Interviewer: The starting design is a 63-residue minibinder: LPVWYSDDPEFQEFVEEFMRKVRKIVKRLRKLFADDDDDDESDEDKRRRFIRIFLRLLLKLMR

Its target is a DUF4826 domain-containing protein: MAIQLPPMSQEETSKWVREQFQAANKFLAENGIISDRVLTKDSRYLAPYVAVWKFTTQDRKELWLVNGDVPTDVAGKKAADNARDALRYFSFQWQLKAQNLMADEQAMADPTKQQYANYLVNRAETIYEVVDSPELWEAPAEDQSNG

Predicted structure:
Amino acid sequence: MAIQLPPMSQEETSKWVREQFQAANKFLAENGIISDRVLTKDSRYLAPYVAVWKFTTQDRKELWLVNGDVPTDVAGKKAADNARDALRYFSFQWQLKAQNLMADEQAMADPTKQQYANYLVNRAETIYEVVDSPELWEAPAEDQSNG
Amino acid sequence: LPVWYSDDPEFQEFVEEFMRKVRKIVKRLRKLFADDDDDDESDEDKRRRFIRIFLRLLLKLMR
């Protein structure tokens, strides 16, 4: 079963994408990082679910950022060579973070940390399905031949 | 279907304009902070103040 997306007009999609881009810059600034450029050739989105960005920073670093209906997160450029592998990396990292939280009895006594751990598992499993769905990453020519 | 940002010229124009404004903010703040000779402020505190002001200006840009 292909991943189901709500119907969106082109204008709704453009608004969503712009909002995610601005939110990405806000998140970076809140974490002390000022972006310089986004590398759009390396960046992908699947509205309204997830966006993966490759940024350069003012101090000449490169990083991956993911946002949307997922935890906003960042990783250095060495985490992945492309957007699909970046999502795979974030999926793995979120599962690891959740396992560490769930093994910590003090953390599990905190409802906020418990909710966060459950959210991380849910989002990690969901983006893994996106990563593991080859039709989402294949060239559009296959869709055209299918008519 | 995933959309590659490089195939969206309207978004490309938005990004270029937004990032141009971000770079202008950074340039102005760098000039301001180069002239700000507060001997009581550590480099770390100066960086924190820079980021706080940048974030405030970024939020104005996003409205």

How does the binder sit?

Designer: Its N-terminal loop runs along the target's S43, R44 and Y45. In its first helix, F11, F14, V15, F18 and M19 surround target F21, while binder R23 pairs with target D36. Its second helix covers the target from Q22 to I34. All structures and binding effects here are model predictions, not experimental findings. Each trial is compared with the parent, the best design up to that point.

Interviewer: The first trial combines D8S, F11L and L58M. Does it at least match the parent?

Designer: Yes, it is predicted to match it, so the parent stays. Binder S8 loses the aspartate's hydrogen bond to target Y45. L11 keeps target V17 and gains Y45 but gives up R18, F21 and W53, while M58 adds target K26. Gains and losses may cancel.

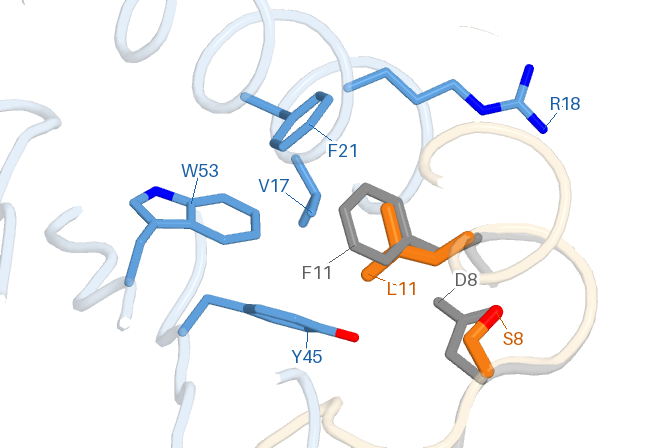
F11L and D8S beside target V17, R18, F21, Y45 and W53, with old side chains gray, new ones orange and target residues blue. Dashes in these pictures mark polar contacts in a single prediction; the discussion ignores those that don't recur across predictions.

Interviewer: Would L1S, P2N and S6A be worth keeping?

Designer: Yes, predicted binding improves, and this becomes the parent. The new residues themselves touch little: N2 loses proline's contact with target L136, and A6 loses serine's with target K41. But binder W4 now reaches target Y45, L46 and V130. The loop may settle better, though no single replacement can be credited.

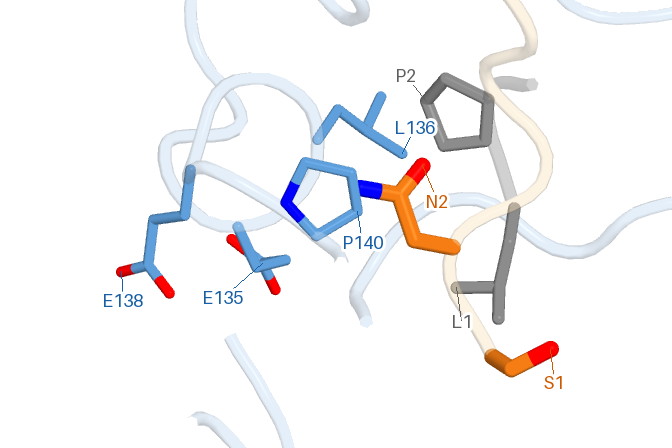
P2N and L1S near target E135, L136, E138 and P140, with the old binder laid onto the new pose.

Interviewer: What does V3L do to affinity?

Designer: It has no discernible predicted effect and is not kept. In the binder's loop, leucine retains valine's contact with target L46 and extends to L136 and W137. Covering more of this hydrophobic patch apparently adds little.

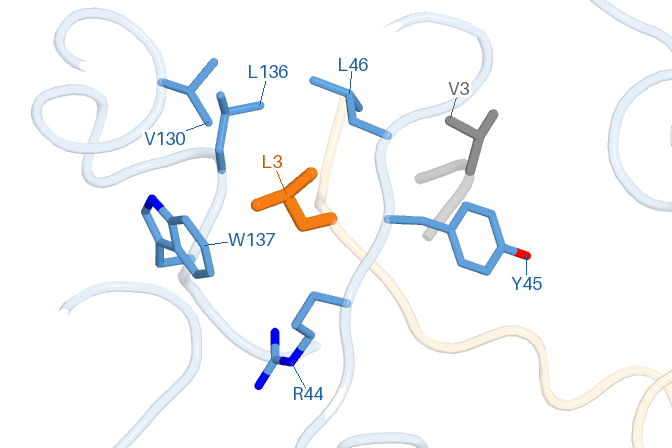
V3L near target L46, L136 and W137, with the old binder laid onto the new pose.

Interviewer: Do F14A and R47N make it bind better?

Designer: No, it is predicted to bind worse. Binder F14 lies against target R18, F21 and Q22, whereas alanine only grazes R18. In the second helix, N47 loses arginine's hydrogen bond to the backbone of target G32. Either shortened side chain could be responsible.

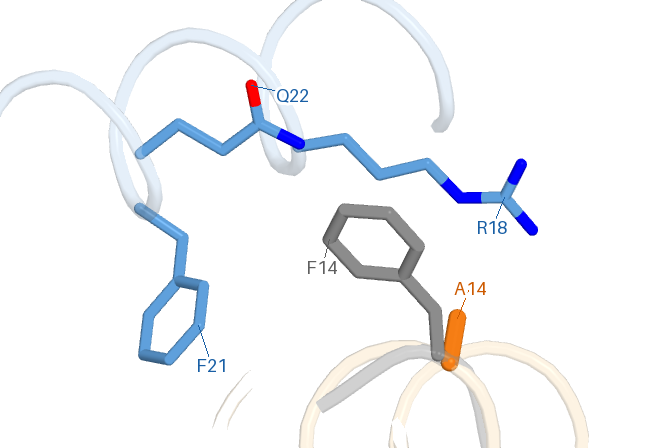
F14A beside target R18, F21 and Q22.

Interviewer: Would ordering R23D, V26S and M62N give me a better binder?

Designer: No, a far worse one by prediction. Binder R23 donates a hydrogen bond to the backbone of target D36; aspartate cannot, and it puts a negative charge beside that acidic residue. N62 loses most of methionine's contact with target Q22 and K26. S26 gains a hydrogen bond to target Q58. Repulsion and lost packing plausibly outweigh it.

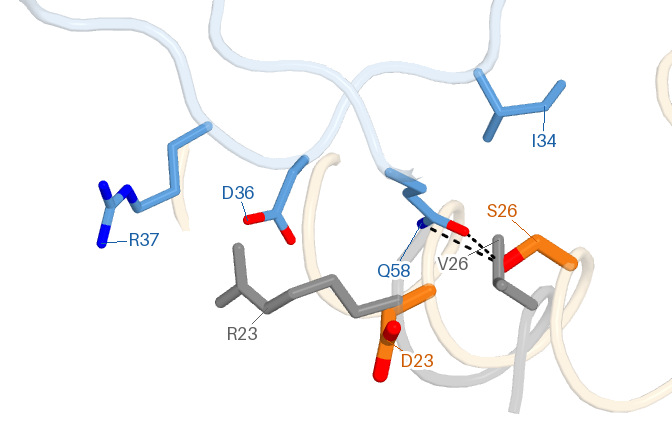
R23D and V26S near target I34, D36, R37 and Q58.

Interviewer: What do S1W, Q12A and V22I do to the interaction?

Designer: They are predicted to loosen it. Binder W1 spreads over target R44, Y45, L46, L136 and W137, where serine had no lasting contact, but binder W4 loses target L46 and V130. The tryptophans may compete for one patch. In the first helix, A12 loses a faint touch on target T40, and I22 gains target N25.

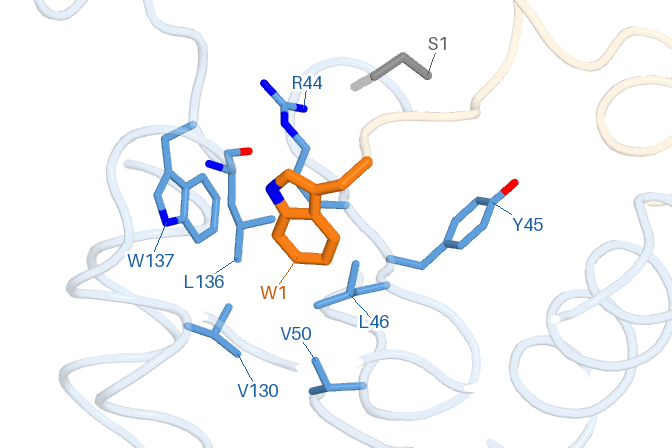
S1W near target R44, Y45, L46, L136 and W137, with the old binder laid onto the new pose.

Interviewer: Does L59I hold up against the parent?

Designer: Yes, the prediction is level, and the parent stays. Both side chains rest on target K26 from the binder's second helix. Lysine's long hydrocarbon stem seems to accept either shape.

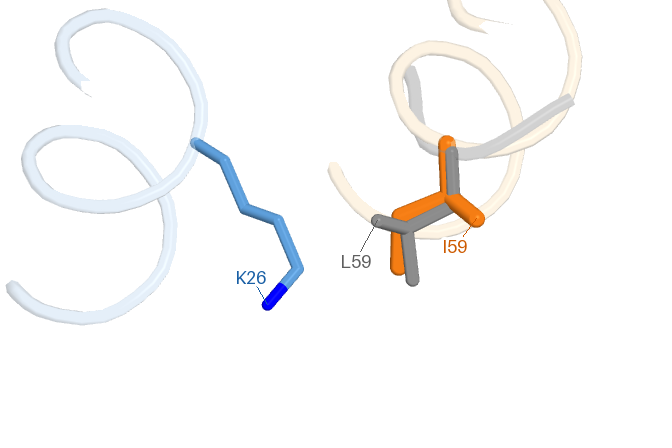
L59I beside target K26.

Interviewer: Would L58V with L59F be worth adopting?

Designer: No, predicted binding declines. The shorter binder V58 no longer reaches target N25, although F59 touches both N25 and K26. Farther away, binder W4 loses its hold on target L46, V130 and the L136 backbone. Leucine's reach at 58 may matter, but this trial does not isolate it.

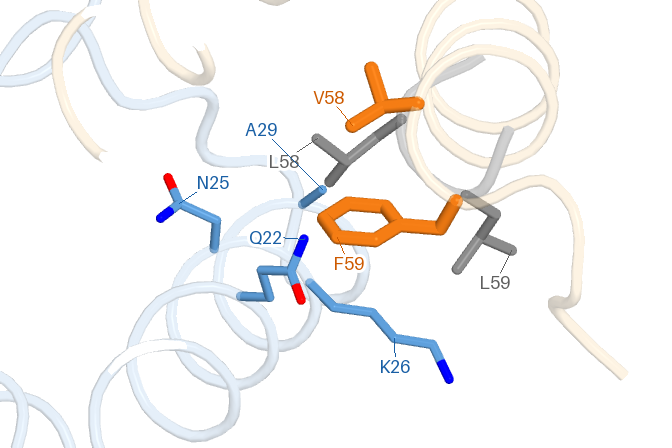
L59F and L58V beside target Q22, N25, K26 and A29.

Interviewer: How does A6I affect affinity?

Designer: Predicted affinity hardly moves, so A6 stays. In the binder's loop, alanine only brushes target T40 and S43, while isoleucine lies against those and R44, Y45 and W53. There is room for bulk, and the contacts do not explain why it brings no gain.

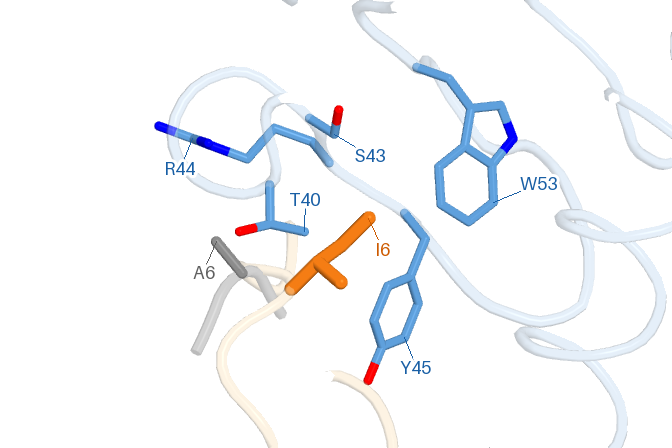
A6I among target T40, S43, R44, Y45 and W53.

Interviewer: Does V15A make it bind better?

Designer: Yes, predicted binding goes up, making this the parent. Binder A15 keeps target F21 and releases V38. Meanwhile binder M19 gains target R37, binder A6 gains target R44, and binder D8 hydrogen-bonds to target Y45. Alanine favors helices more than valine does, and its smaller size may let the first helix seat better.

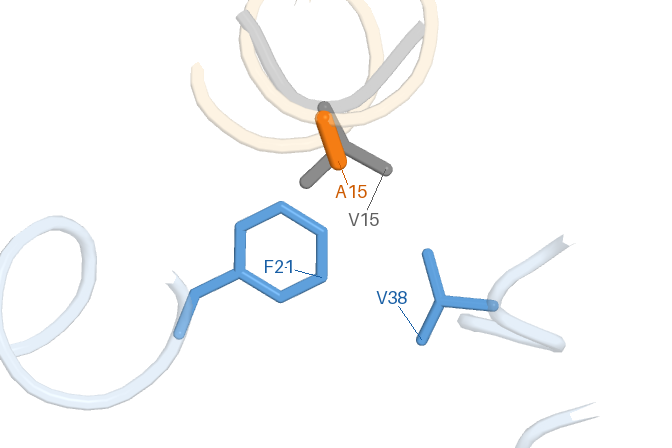
V15A beside target F21 and V38.

Interviewer: Would F11I, Q12R and F14V give me a better binder?

Designer: No, a worse one is expected. Binder I11 touches target S14 and V17 but loses R18, F21 and W53, and V14 retains only target R18. Binder R12 gains firmer contact with target T40. Removing both rings from target F21 is a likely cost, and beta-branched residues also suit a helix less well.

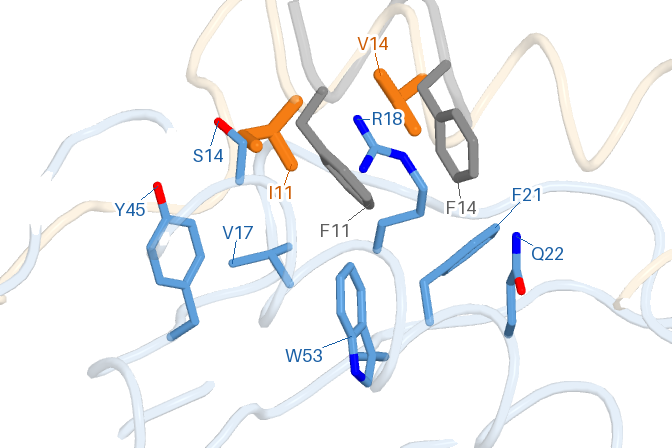
F11I and F14V near target S14, V17, R18, F21, Q22 and W53.

Interviewer: What does D7S do to the interaction?

Designer: Nothing notable in the prediction, and it is not kept. Binder D7 has no stable partner, and serine only skims target T40. Neighboring binder D8 loses its hydrogen bond to target Y45, which suggests that bond is dispensable.

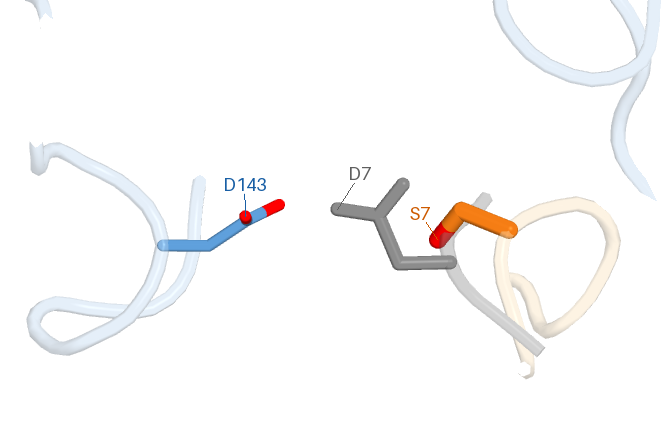
D7S with target D143.

Interviewer: Does a variant with E10K, V26M and I51V at least equal the parent?

Designer: No, it is predicted to fall far short. In the second helix, V51 keeps target G32 but loses I34, which binder M26 now touches alongside Q58. Position 10 remains at the edge of target R18, but now shares its positive charge. Poorer packing and unfavorable charge could both contribute, though the contacts do not clearly explain so large a drop.

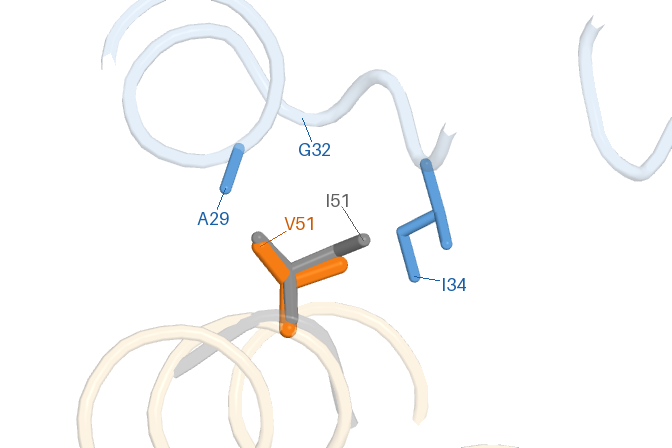
I51V beside target A29, G32 and I34.

Interviewer: Would D7R and A15V be worth keeping?

Designer: No, predicted binding declines. Binder R7 finds no lasting partner, just like the aspartate. V15 regains target V38, while the binder's loop loses contacts with target R44 and Y45. This fits the earlier preference for alanine at 15, though R7 may contribute.

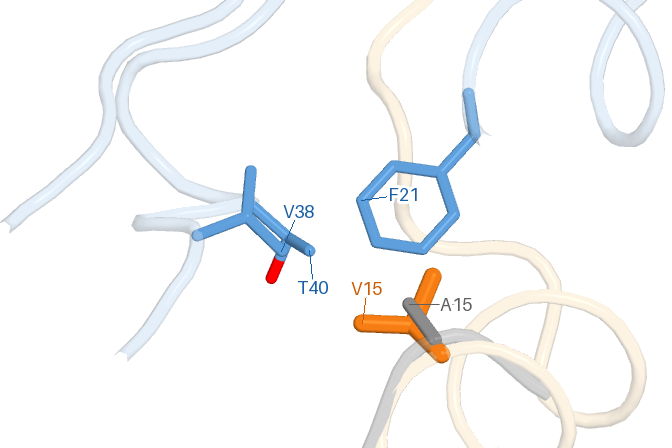
A15V near target F21, V38 and T40.

Interviewer: What is the effect of F11Y, F50I and F54Y on affinity?

Designer: Predicted affinity decreases. Binder Y11 keeps target V17, F21 and W53 but trades R18 for Y45. In the second helix, I50 loses target I34, while Y54 keeps A29 and I34. The cost could come from the lost ring at 50 or from placing hydroxyls against nonpolar surfaces.

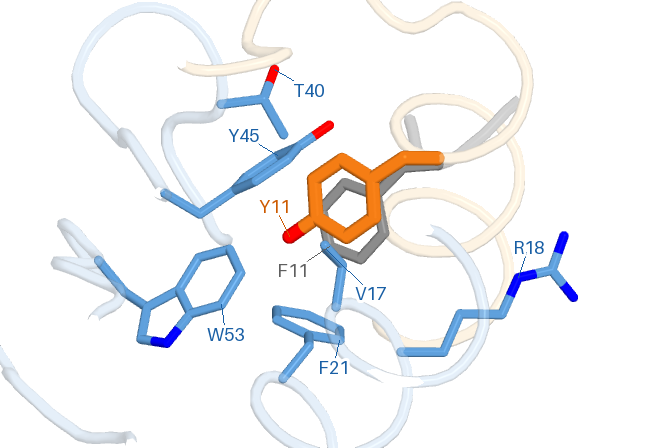
F11Y among target V17, R18, F21, Y45 and W53.

Interviewer: Do W4Q and Y5R make it bind better?

Designer: Yes, predicted binding rises, and this becomes the parent. Binder Q4 gives up tryptophan's broad contact with the patch around target L46, L136 and W137, but pairs its backbone with target Y45. Binder V3 now lies against target R44 and W137 and pairs its backbone with L136. Binder R5 rests on target R44 despite their like charges, where tyrosine touched Y45. Backbone pairing may repay the lost aromatic contact, but neither replacement is tested alone.

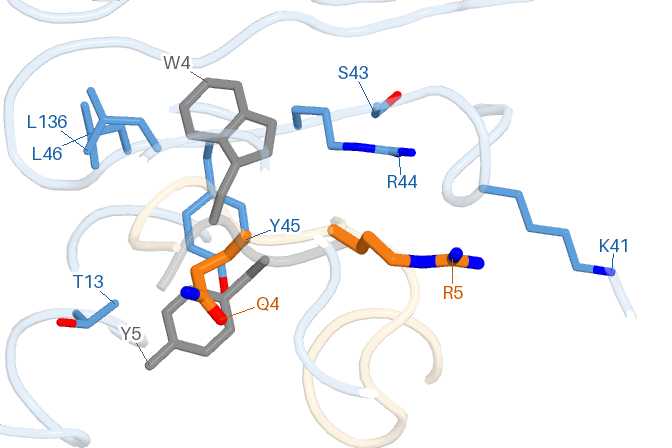
W4Q and Y5R near target S43, R44, Y45, L46 and L136.

Interviewer: Which design is best overall?

Designer: That last one, carrying L1S, P2N, W4Q, Y5R, S6A and V15A. It is predicted to bind far better than the start, with a confidently modelled interface. Its sequence is: SNVQRADDPEFQEFAEEFMRKVRKIVKRLRKLFADDDDDDESDEDKRRRFIRIFLRLLLKLMR

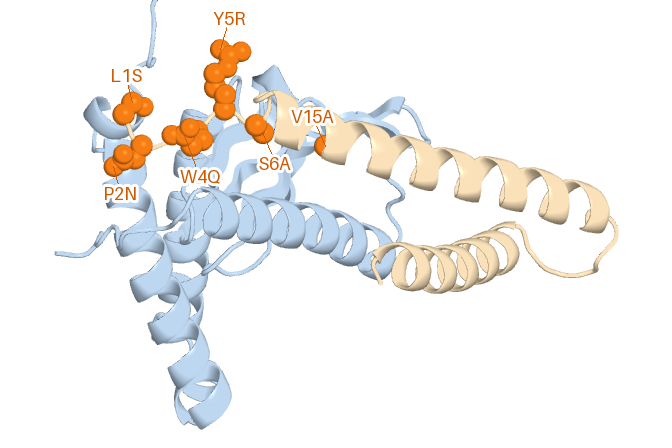
The whole final complex, with the target pale blue, the binder pale orange and side chains that differ from the start as orange spheres.

Interviewer: What does this target want from a binder?

Designer: The predictions favor a hydrophobic first helix around target F21, with phenylalanines at binder 11, 14 and 18, methionine at 19 and a small alanine at 15. Leucine at 11 is tolerated in one combination. They also favor arginine at binder 23, beside the backbone of target D36.

On the second helix, they favor keeping F50, I51 and F54 over target I34, R47 by target G32, and long nonpolar side chains at 55, 58, 59 and 62 along the target's helix. Much of this rests on combined replacements or unchanged positions, so individual contributions are uncertain.

In the binder's loop, the favored arrangement pairs the backbones of V3, Q4, A6 and D7 with target L136, Y45, S43 and T40, respectively. Extra bulk at binder 3 or 6 brings no predicted gain. The predictions argue against an acid facing target D36, a tryptophan at binder 1 alongside one at 4, and trimming the side chains that cover target I34 or the rings around target F21.